# Tuning a three-helix minibinder against a histidine kinase

The target was a histidine kinase from Planctomycetota, possibly just one domain of the protein. Its binding site combined a helix near the N-terminus, lined with leucine and isoleucine, and the face of a β-sheet, where hydrophobic side chains lay among charged ones.

Target sequence: MIAPSSYHPQAQLEQTIAELEALDDWNSQVLDETEIGVFDWPLQSHELYLSPIFKRMLGYRDHELPDSLQAWLSHIHPDDYDRVTTALDHAVRNGARKFEMMHRAKHRNGTTPLFLIKASIVRNSRGTPTRMLGAVIDLTAISEVLPAAANV

Starting binder: SRKMNEKIIRRLKKILFLNLDGADLLEKTKSDKGEELKERFLKLLYKFLKEAQKYYEEIKKQGNDKFIKNLLRIIKIIIIIIEKIIKEVEN

Here is the predicted structure of the unmutated complex.
Amino acid sequence: MIAPSSYHPQAQLEQTIAELEALDDWNSQVLDETEIGVFDWPLQSHELYLSPIFKRMLGYRDHELPDSLQAWLSHIHPDDYDRVTTALDHAVRNGARKFEMMHRAKHRNGTTPLFLIKASIVRNSRGTPTRMLGAVIDLTAISEVLPAAANV
Amino acid sequence: SRKMNEKIIRRLKKILFLNLDGADLLEKTKSDKGEELKERFLKLLYKFLKEAQKYYEEIKKQGNDKFIKNLLRIIKIIIIIIEKIIKEVEN
Repeated sequence: MIAPSSYHPQAQLEQTIAELEALDDWNSQVLDETEIGVFDWPLQSHELYLSPIFKRMLGYRDHELPDSLQAWLSHIHPDDYDRVTTALDHAVRNGARKFEMMHRAKHRNGTTPLFLIKASIVRNSRGTPTRMLGAVIDLTAISEVLPAAANV
Repeated sequence: SRKMNEKIIRRLKKILFLNLDGADLLEKTKSDKGEELKERFLKLLYKFLKEAQKYYEEIKKQGNDKFIKNLLRIIKIIIIIIEKIIKEVEN
């Protein structure tokens, strides 16, 4: 039976802490093949760091996709574009410390993988947002294994 | 080695992802058990921060080519996020 997601944060927190404690033992992470992209976006800039793994998740080698906001935004699936950009703008303008988003991406080969973004929004002492940085994972393999119920 | 560095980075990225999750979940947990879990989480955050800083210095000594610079950039991002989470959890 699948536990309800955000309604049981204490149980989920305990599980997350247990997973972190297990990672403290080097032997446990050898089996995890999940690719995790990393990004760093100075919010007043049109340039942002996209880790090479993130570019590979879209089908590109590091030199084939620039470290730019346009490169990221242009690879959001068109049906998700307005929802993602509106949510991003809202989080930045309204004092959020975090940003979490699931969206379809446009892979170079024409497929549409599902990405999960988890990010932190850094603000200066006046509350002005200065930077967003975080991680991206590809959930497509998980969604393909769980037929009819991939969108959680 | 390059293979060892990649293993270190993969581990640190997973730690990052779980710490982002943990920070969000801790904020949503309003209970006496949440305070106990907060102490366990905070202890891990400090331990992983120290570990990430150690790997940063170790990898920095290996050279300054593009591959090494990229690894250092990723570790620095992880350090910044863990430091932010620590400040938020402690306050």

The 91-residue binder laid its second helix along the target's helix and its third across the sheet, while its first touched both. Each mutant was made from, and compared with, the best design so far, called the template. All structures and outcomes here were computed, not measured.

## 1. K7R + E27D

The K7R + E27D mutant was predicted to bind about as tightly as the template. In helix 1, R7 rested against target W26, which the lysine had only grazed. Binder E27 had formed salt bridges with target R97 and K98, and the shorter aspartate kept only the one to K98. A small gain may have offset a small loss, and the template stayed.

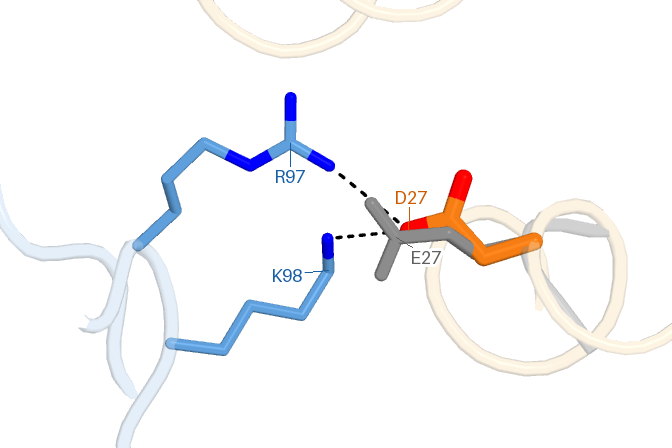
E27D beside target R97 and K98, with the old side chain in gray, the new one in orange and target residues in blue. In every panel, a dashed line is a polar contact in that particular model; a bond that most other predictions lack is treated as absent in the text.

## 2. K28A + R73E

With K28A + R73E, the computed verdict was a large impairment. No reliable binding pose emerged. In the template, binder K28 lay against target P9, while R73 in helix 3 paired with target D40 and leaned on target Y49. Putting an acid opposite D40 was the likelier problem, though the edits were not tested separately.

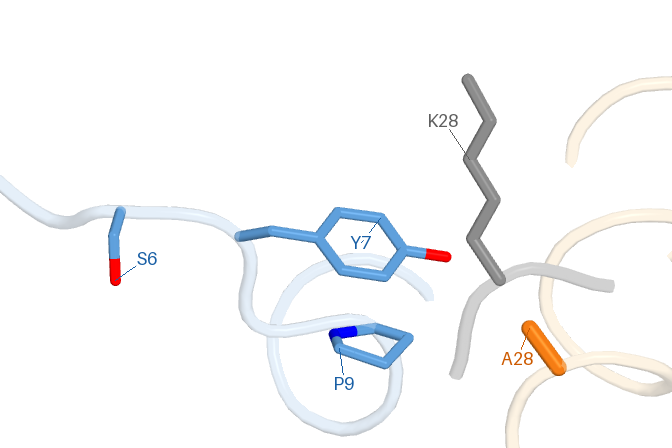
K28A with target S6, Y7 and P9.

## 3. R11I + D24E + E27G

Carrying R11I + D24E + E27G, the binder formed a far weaker predicted interaction and had no trustworthy pose. Binder R11 had hydrogen-bonded to the backbone of target L23, which an isoleucine side chain cannot do. Binder D24 had sat against target K98, near the like-charged E100. Glycine at 27 removed an acid facing target R97 and K98 and could also have loosened helix 1. Any of these might have mattered.

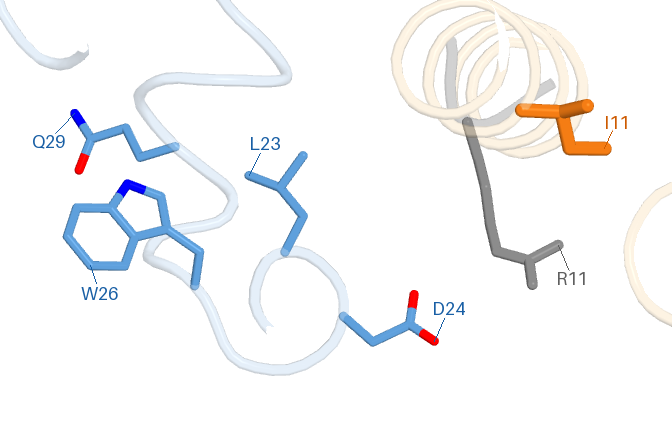
R11I with target L23, D24, W26 and Q29.

## 4. K13L + L20W + R73I

The K13L + L20W + R73I mutant was expected to bind far less tightly. Binder L13 touched target V38 and L133 but lacked the lysine's hydrogen bond to the backbone of target I36. Binder W20 met target K98 instead of K118, and I73 gave up the salt bridge to target D40. The pose shifted, and binder F17 left target L116 and I137, suggesting that these hydrophobic replacements fitted the sheet poorly as a set.

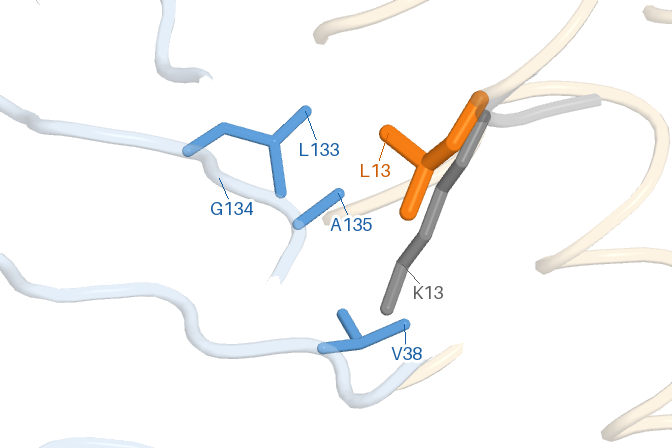
K13L with target V38, L133, G134 and A135, the old binder laid onto the new pose.

## 5. E27Q + E88R

For E27Q + E88R, the prediction was a severe loss of binding. The model could not place the binder with confidence. Both glutamates had paired with target R97, and binder E27 with target K98 too. Neutralizing one acid and reversing the other plausibly turned attraction to this basic patch into repulsion.

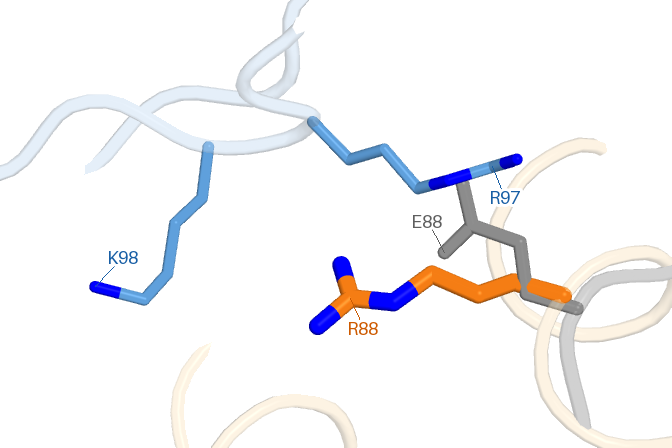
E88R with target R97 and K98.

## 6. L20Y + L44M + I77V

With L20Y + L44M + I77V, the modelled interaction was weaker than the template's. Binder Y20 added hydrogen bonds to target S120, M44 extended its reach to target D24, and the smaller V77 traded target Y49 for L133. Meanwhile, binder N19, D21 and D24 lost packing against target L20, K118 and K98, respectively. The new contacts may have come at the expense of their neighbors.

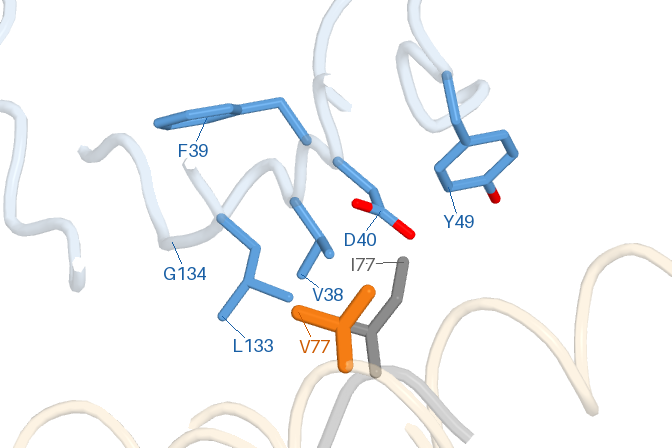
I77V with target V38, F39, D40, Y49, L133 and G134.

## 7. L25E + N70D

The L25E + N70D mutant was predicted to bind more tightly, and it became the template. Near the end of helix 1, E25 let go of target P9 but still lay along target Q12 and L13, and it added a hydrogen bond to target T16. Glutamate may have suited this partly polar spot because it offers both a carbon stem and a polar tip. Binder D70 kept the asparagine's hydrogen bond to target Y49, despite sitting near the acidic target D62.

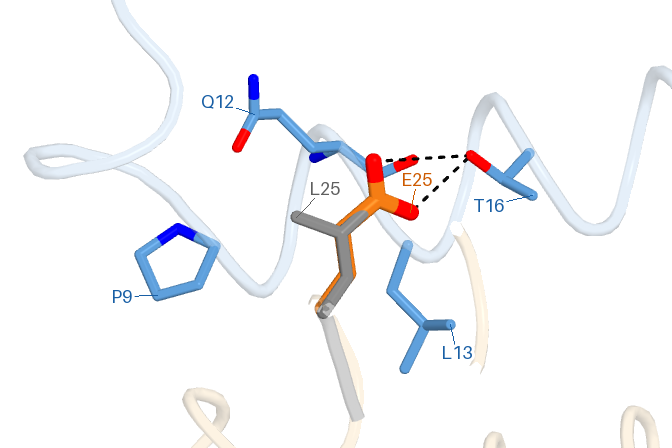
L25E with target P9, Q12, L13 and T16.

## 8. T29V + K84N

Introducing T29V + K84N left predicted binding essentially unchanged. In the loop after helix 1, V29 touched target P9 and L13 where threonine had touched Q10. In helix 3, N84 replaced the lysine's hydrogen bonds to target R97 and S120 with one to the backbone of target I121. These looked like even trades, and neither was kept.

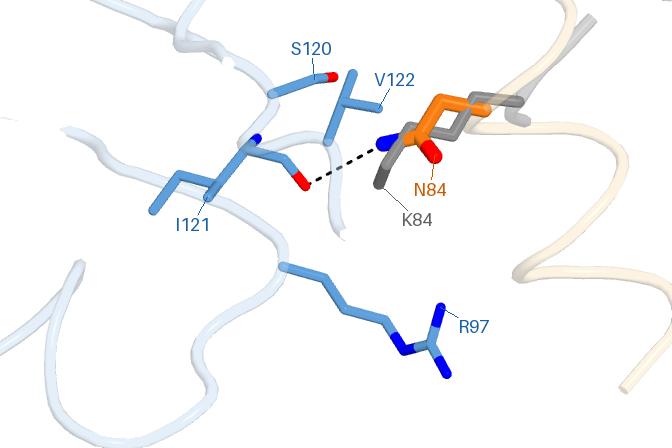
K84N with target R97, S120, I121 and V122.

## 9. L16E + G22N + E27R

Carrying L16E + G22N + E27R, the binder had a much weaker computed interaction, with no dependable pose. Binder L16 and G22 had only brushed the target, at A135 and at L13 and T16 respectively, but there may have been little room for a charge or added bulk. Arginine at 27 would also have put a positive charge opposite target R97 and K98.

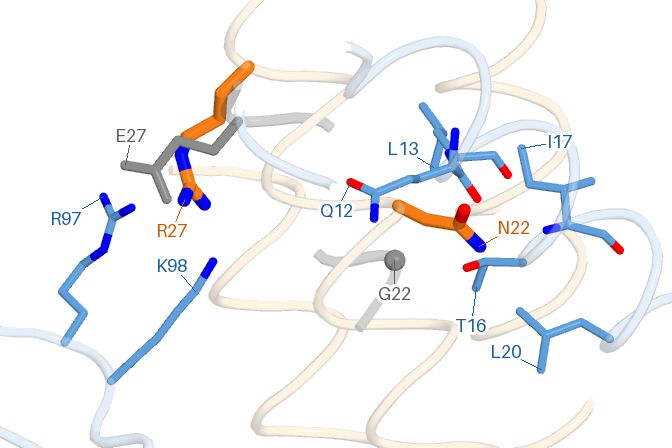
G22N + E27R, laid onto the earlier design's pose, with target L13, T16, R97 and K98.

## 10. F17W + Y55N

The F17W + Y55N mutant was expected to bind more tightly and took over as the template. Binder F17 had sat on the sheet against target L116, K118, A135 and I137. Tryptophan kept all of these and also reached target I36 and V136. Position 55 in helix 2 made no lasting contact before or after, so the larger ring's coverage of this hydrophobic patch was the likelier source of the gain.

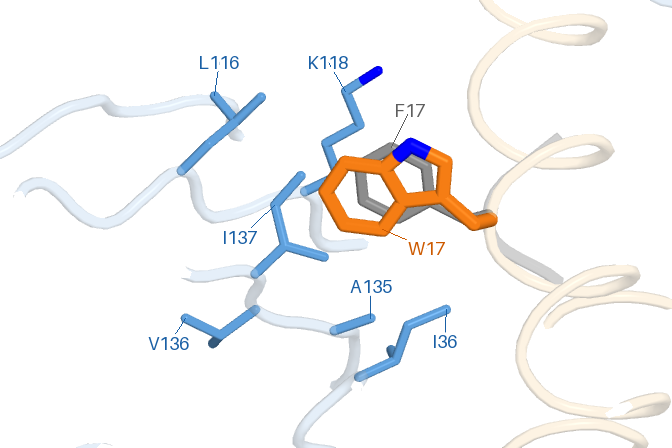
F17W with target I36, L116, K118, A135, V136 and I137.

## 11. L18R + R40L

With L18R + R40L, the predicted result was a large impairment. No convincing pose was found. Binder L18 had nestled against T16, E19 and L20 of the target helix, while binder R40 lay on target I17 and paired with E21. The edits put a charge into a packed position and removed one from a salt bridge, either of which could have upset the fit.

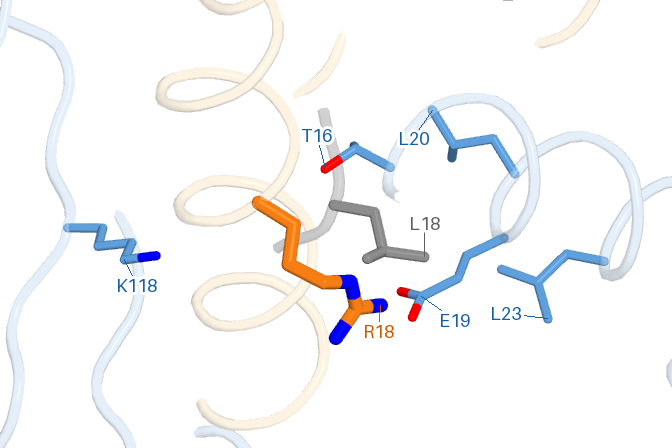
L18R, laid onto the earlier design's pose, with target T16, E19, L20, L23 and K118.

## 12. K28E + K76E

With K28E + K76E, the modelled interaction roughly matched the template's. Binder E28 still touched target P9 and added a hydrogen bond to target Y7, while position 76 in helix 3 had no stable partner with either charge. Neither lysine's charge seemed essential, and the template was retained.

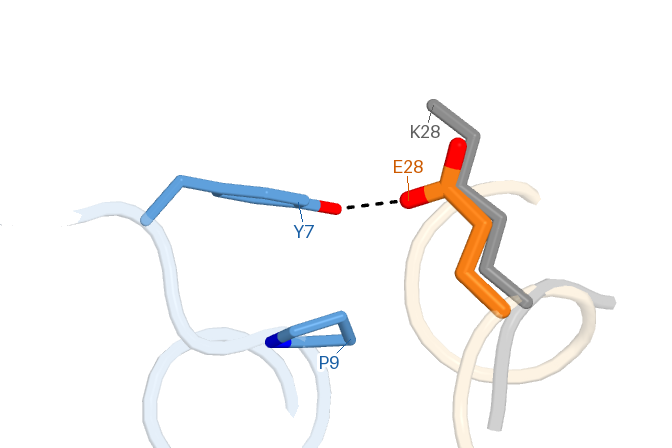
K28E with target Y7 and P9.

## 13. G22H + L37M + I80M

The G22H + L37M + I80M mutant was predicted to bind much less tightly. Binder H22 pressed against target Q12 and hydrogen-bonded to T16, M37 kept the leucine's partners on the target helix, and M80 added target R131 to its contact with L133. However, binder D24 lost its salt bridge to target K98, and binder E25 came away from target Q12. A ring in place of glycine may have wedged helix 1 outward.

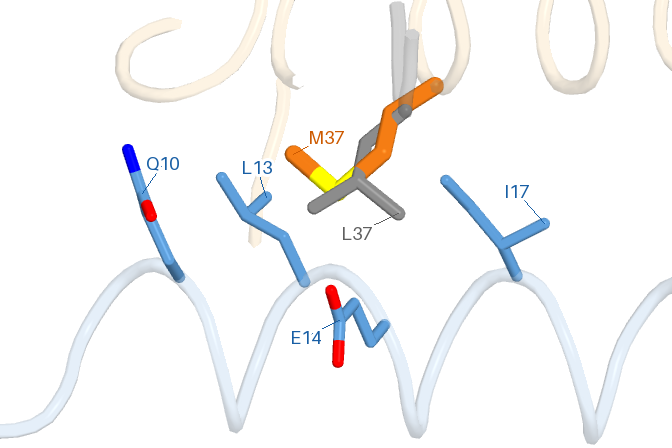
L37M with target Q10, L13, E14 and I17.

## 14. D21L + A23T + I77P

For D21L + A23T + I77P, the computed verdict was a steep decline. Binder L21 touched target K118 without the aspartate's salt bridge, and T23 made no lasting contact. Binder P77 lost target V38 and Y49, and binder D70 lost its hydrogen bond to Y49. Proline cannot donate a backbone hydrogen bond, so a distorted helix 3 was a plausible cause.

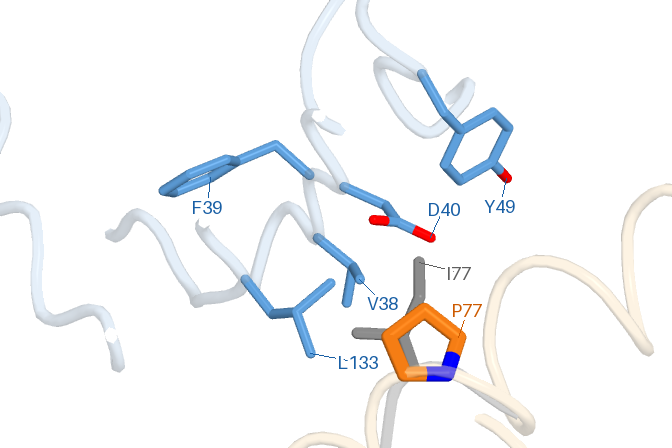
I77P with target V38, F39, D40, Y49 and L133.

## 15. D70Y + R73K

Carrying D70Y + R73K, the binder formed a far weaker predicted interaction, and its pose was uncertain. Binder D70 and R73 had both held target Y49, with R73 also bridging to target D40. Tyrosine may have been too bulky here, and lysine keeps arginine's charge but lacks its flat, branched tip.

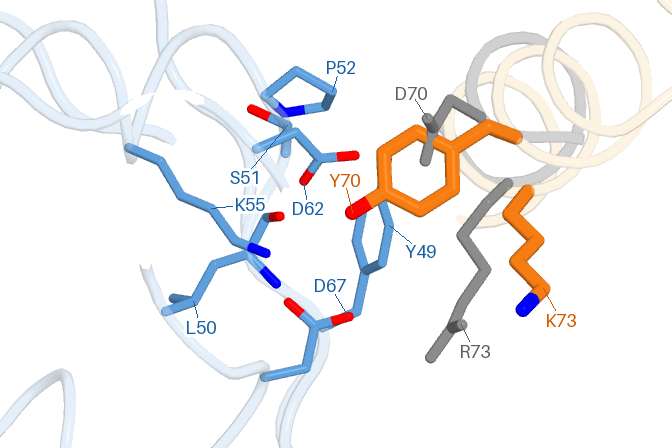
D70Y + R73K, laid onto the earlier design's pose, with target Y49, S51, P52 and D62.

## 16. K13T + D21Q + K76E

The K13T + D21Q + K76E mutant was expected to bind more tightly and became the template. Binder T13 stayed against target I36 and V38 without the backbone hydrogen bond, and Q21 exchanged a salt bridge with target K118 for a hydrogen bond to target T16. Binder E76 now paired with target R131. New salt bridges also joined binder E6 to target R56 and binder R10 to target E35. Because K76E had shown no benefit in mutant 12, the helix 1 edits may have helped the binder settle into these pairings.

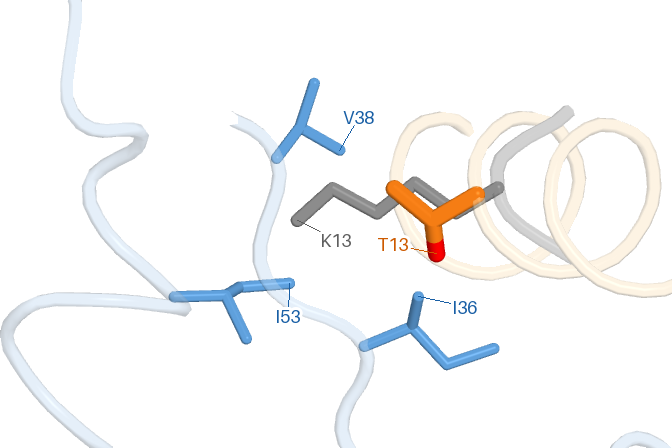
K13T with target I36, V38 and I53.

## 17. L44K + D70M

Introducing L44K + D70M impaired predicted binding. In helix 2, K44 gained a salt bridge to target D24 but lost the leucine's contact with target I17. Binder M70 kept only target P52, dropping the hydrogen bond to Y49. The new salt bridges from binder E6 and R10 also disappeared. One added charge pair apparently could not cover these losses.

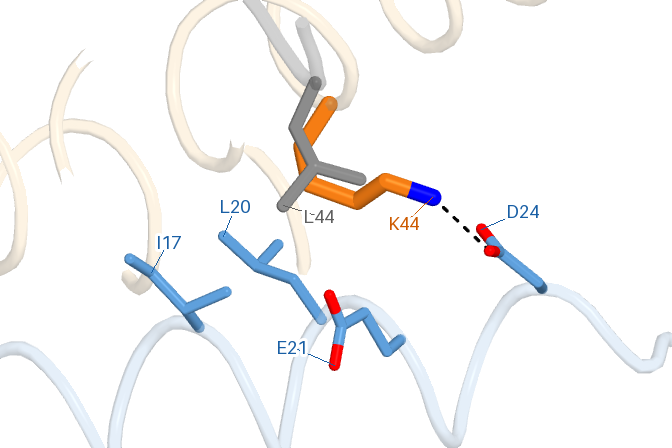
L44K with target I17, L20, E21 and D24.

## 18. D24A + E88L

With D24A + E88L, the modelled interaction was weaker than the template's. Binder D24 had bridged target K98 and K118, whereas alanine merely grazed K98. Binder L88 lay against target R97, which the glutamate had by then scarcely touched. Losing the salt bridges probably outweighed any relief from repulsion by target E100.

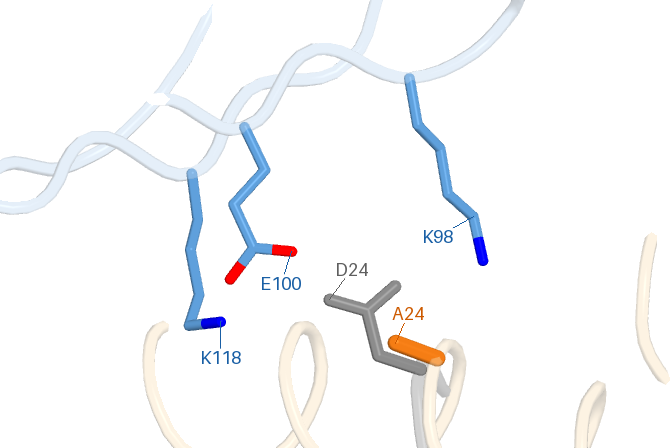
D24A with target K98, E100 and K118.

## The final design

Mutant 16 was the best overall, carrying K13T + F17W + D21Q + L25E + Y55N + N70D + K76E. It had a confidently modelled interface and was predicted to bind far better than the starting design.

Final binder: SRKMNEKIIRRLTKILWLNLQGADELEKTKSDKGEELKERFLKLLYKFLKEAQKNYEEIKKQGNDKFIKDLLRIIEIIIIIIEKIIKEVEN

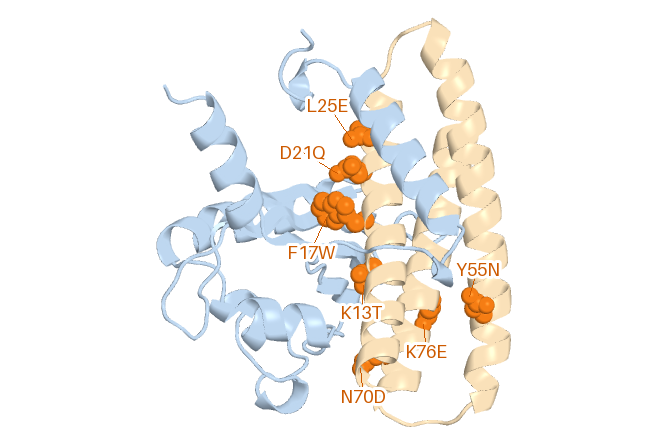
The final complex, with the target in pale blue, the binder in pale orange and side chains that differ from the start as orange spheres.

## What this target wants

Every edit was tested alongside others, so these preferences are inferences. The predictions favored a hydrophobic center, with a large aromatic at binder position 17 over target I36, L116 and I137. Binder L18, L37, F41 and L44 covered the target helix, and binder I77, I80 and I81 met the sheet around target L133.

Around that center, they favored matched charges: acids at binder 24 and 27 for target K98 and K118, and arginine at binder 73 for target D40. Binder R40 and E76 paired with target E21 and R131. Polar side chains suited binder 21 and 25, near target T16, as did a compact threonine at 13 and a short hydrogen-bonding residue at 70, beside target Y49.

The predictions disfavored mutants that removed the acid at binder 27, replaced R73, enlarged G22, put an aromatic at 20, introduced a positive charge at 18 or 44, or placed proline in helix 3. Added contacts were a poor guide when neighboring residues lost theirs.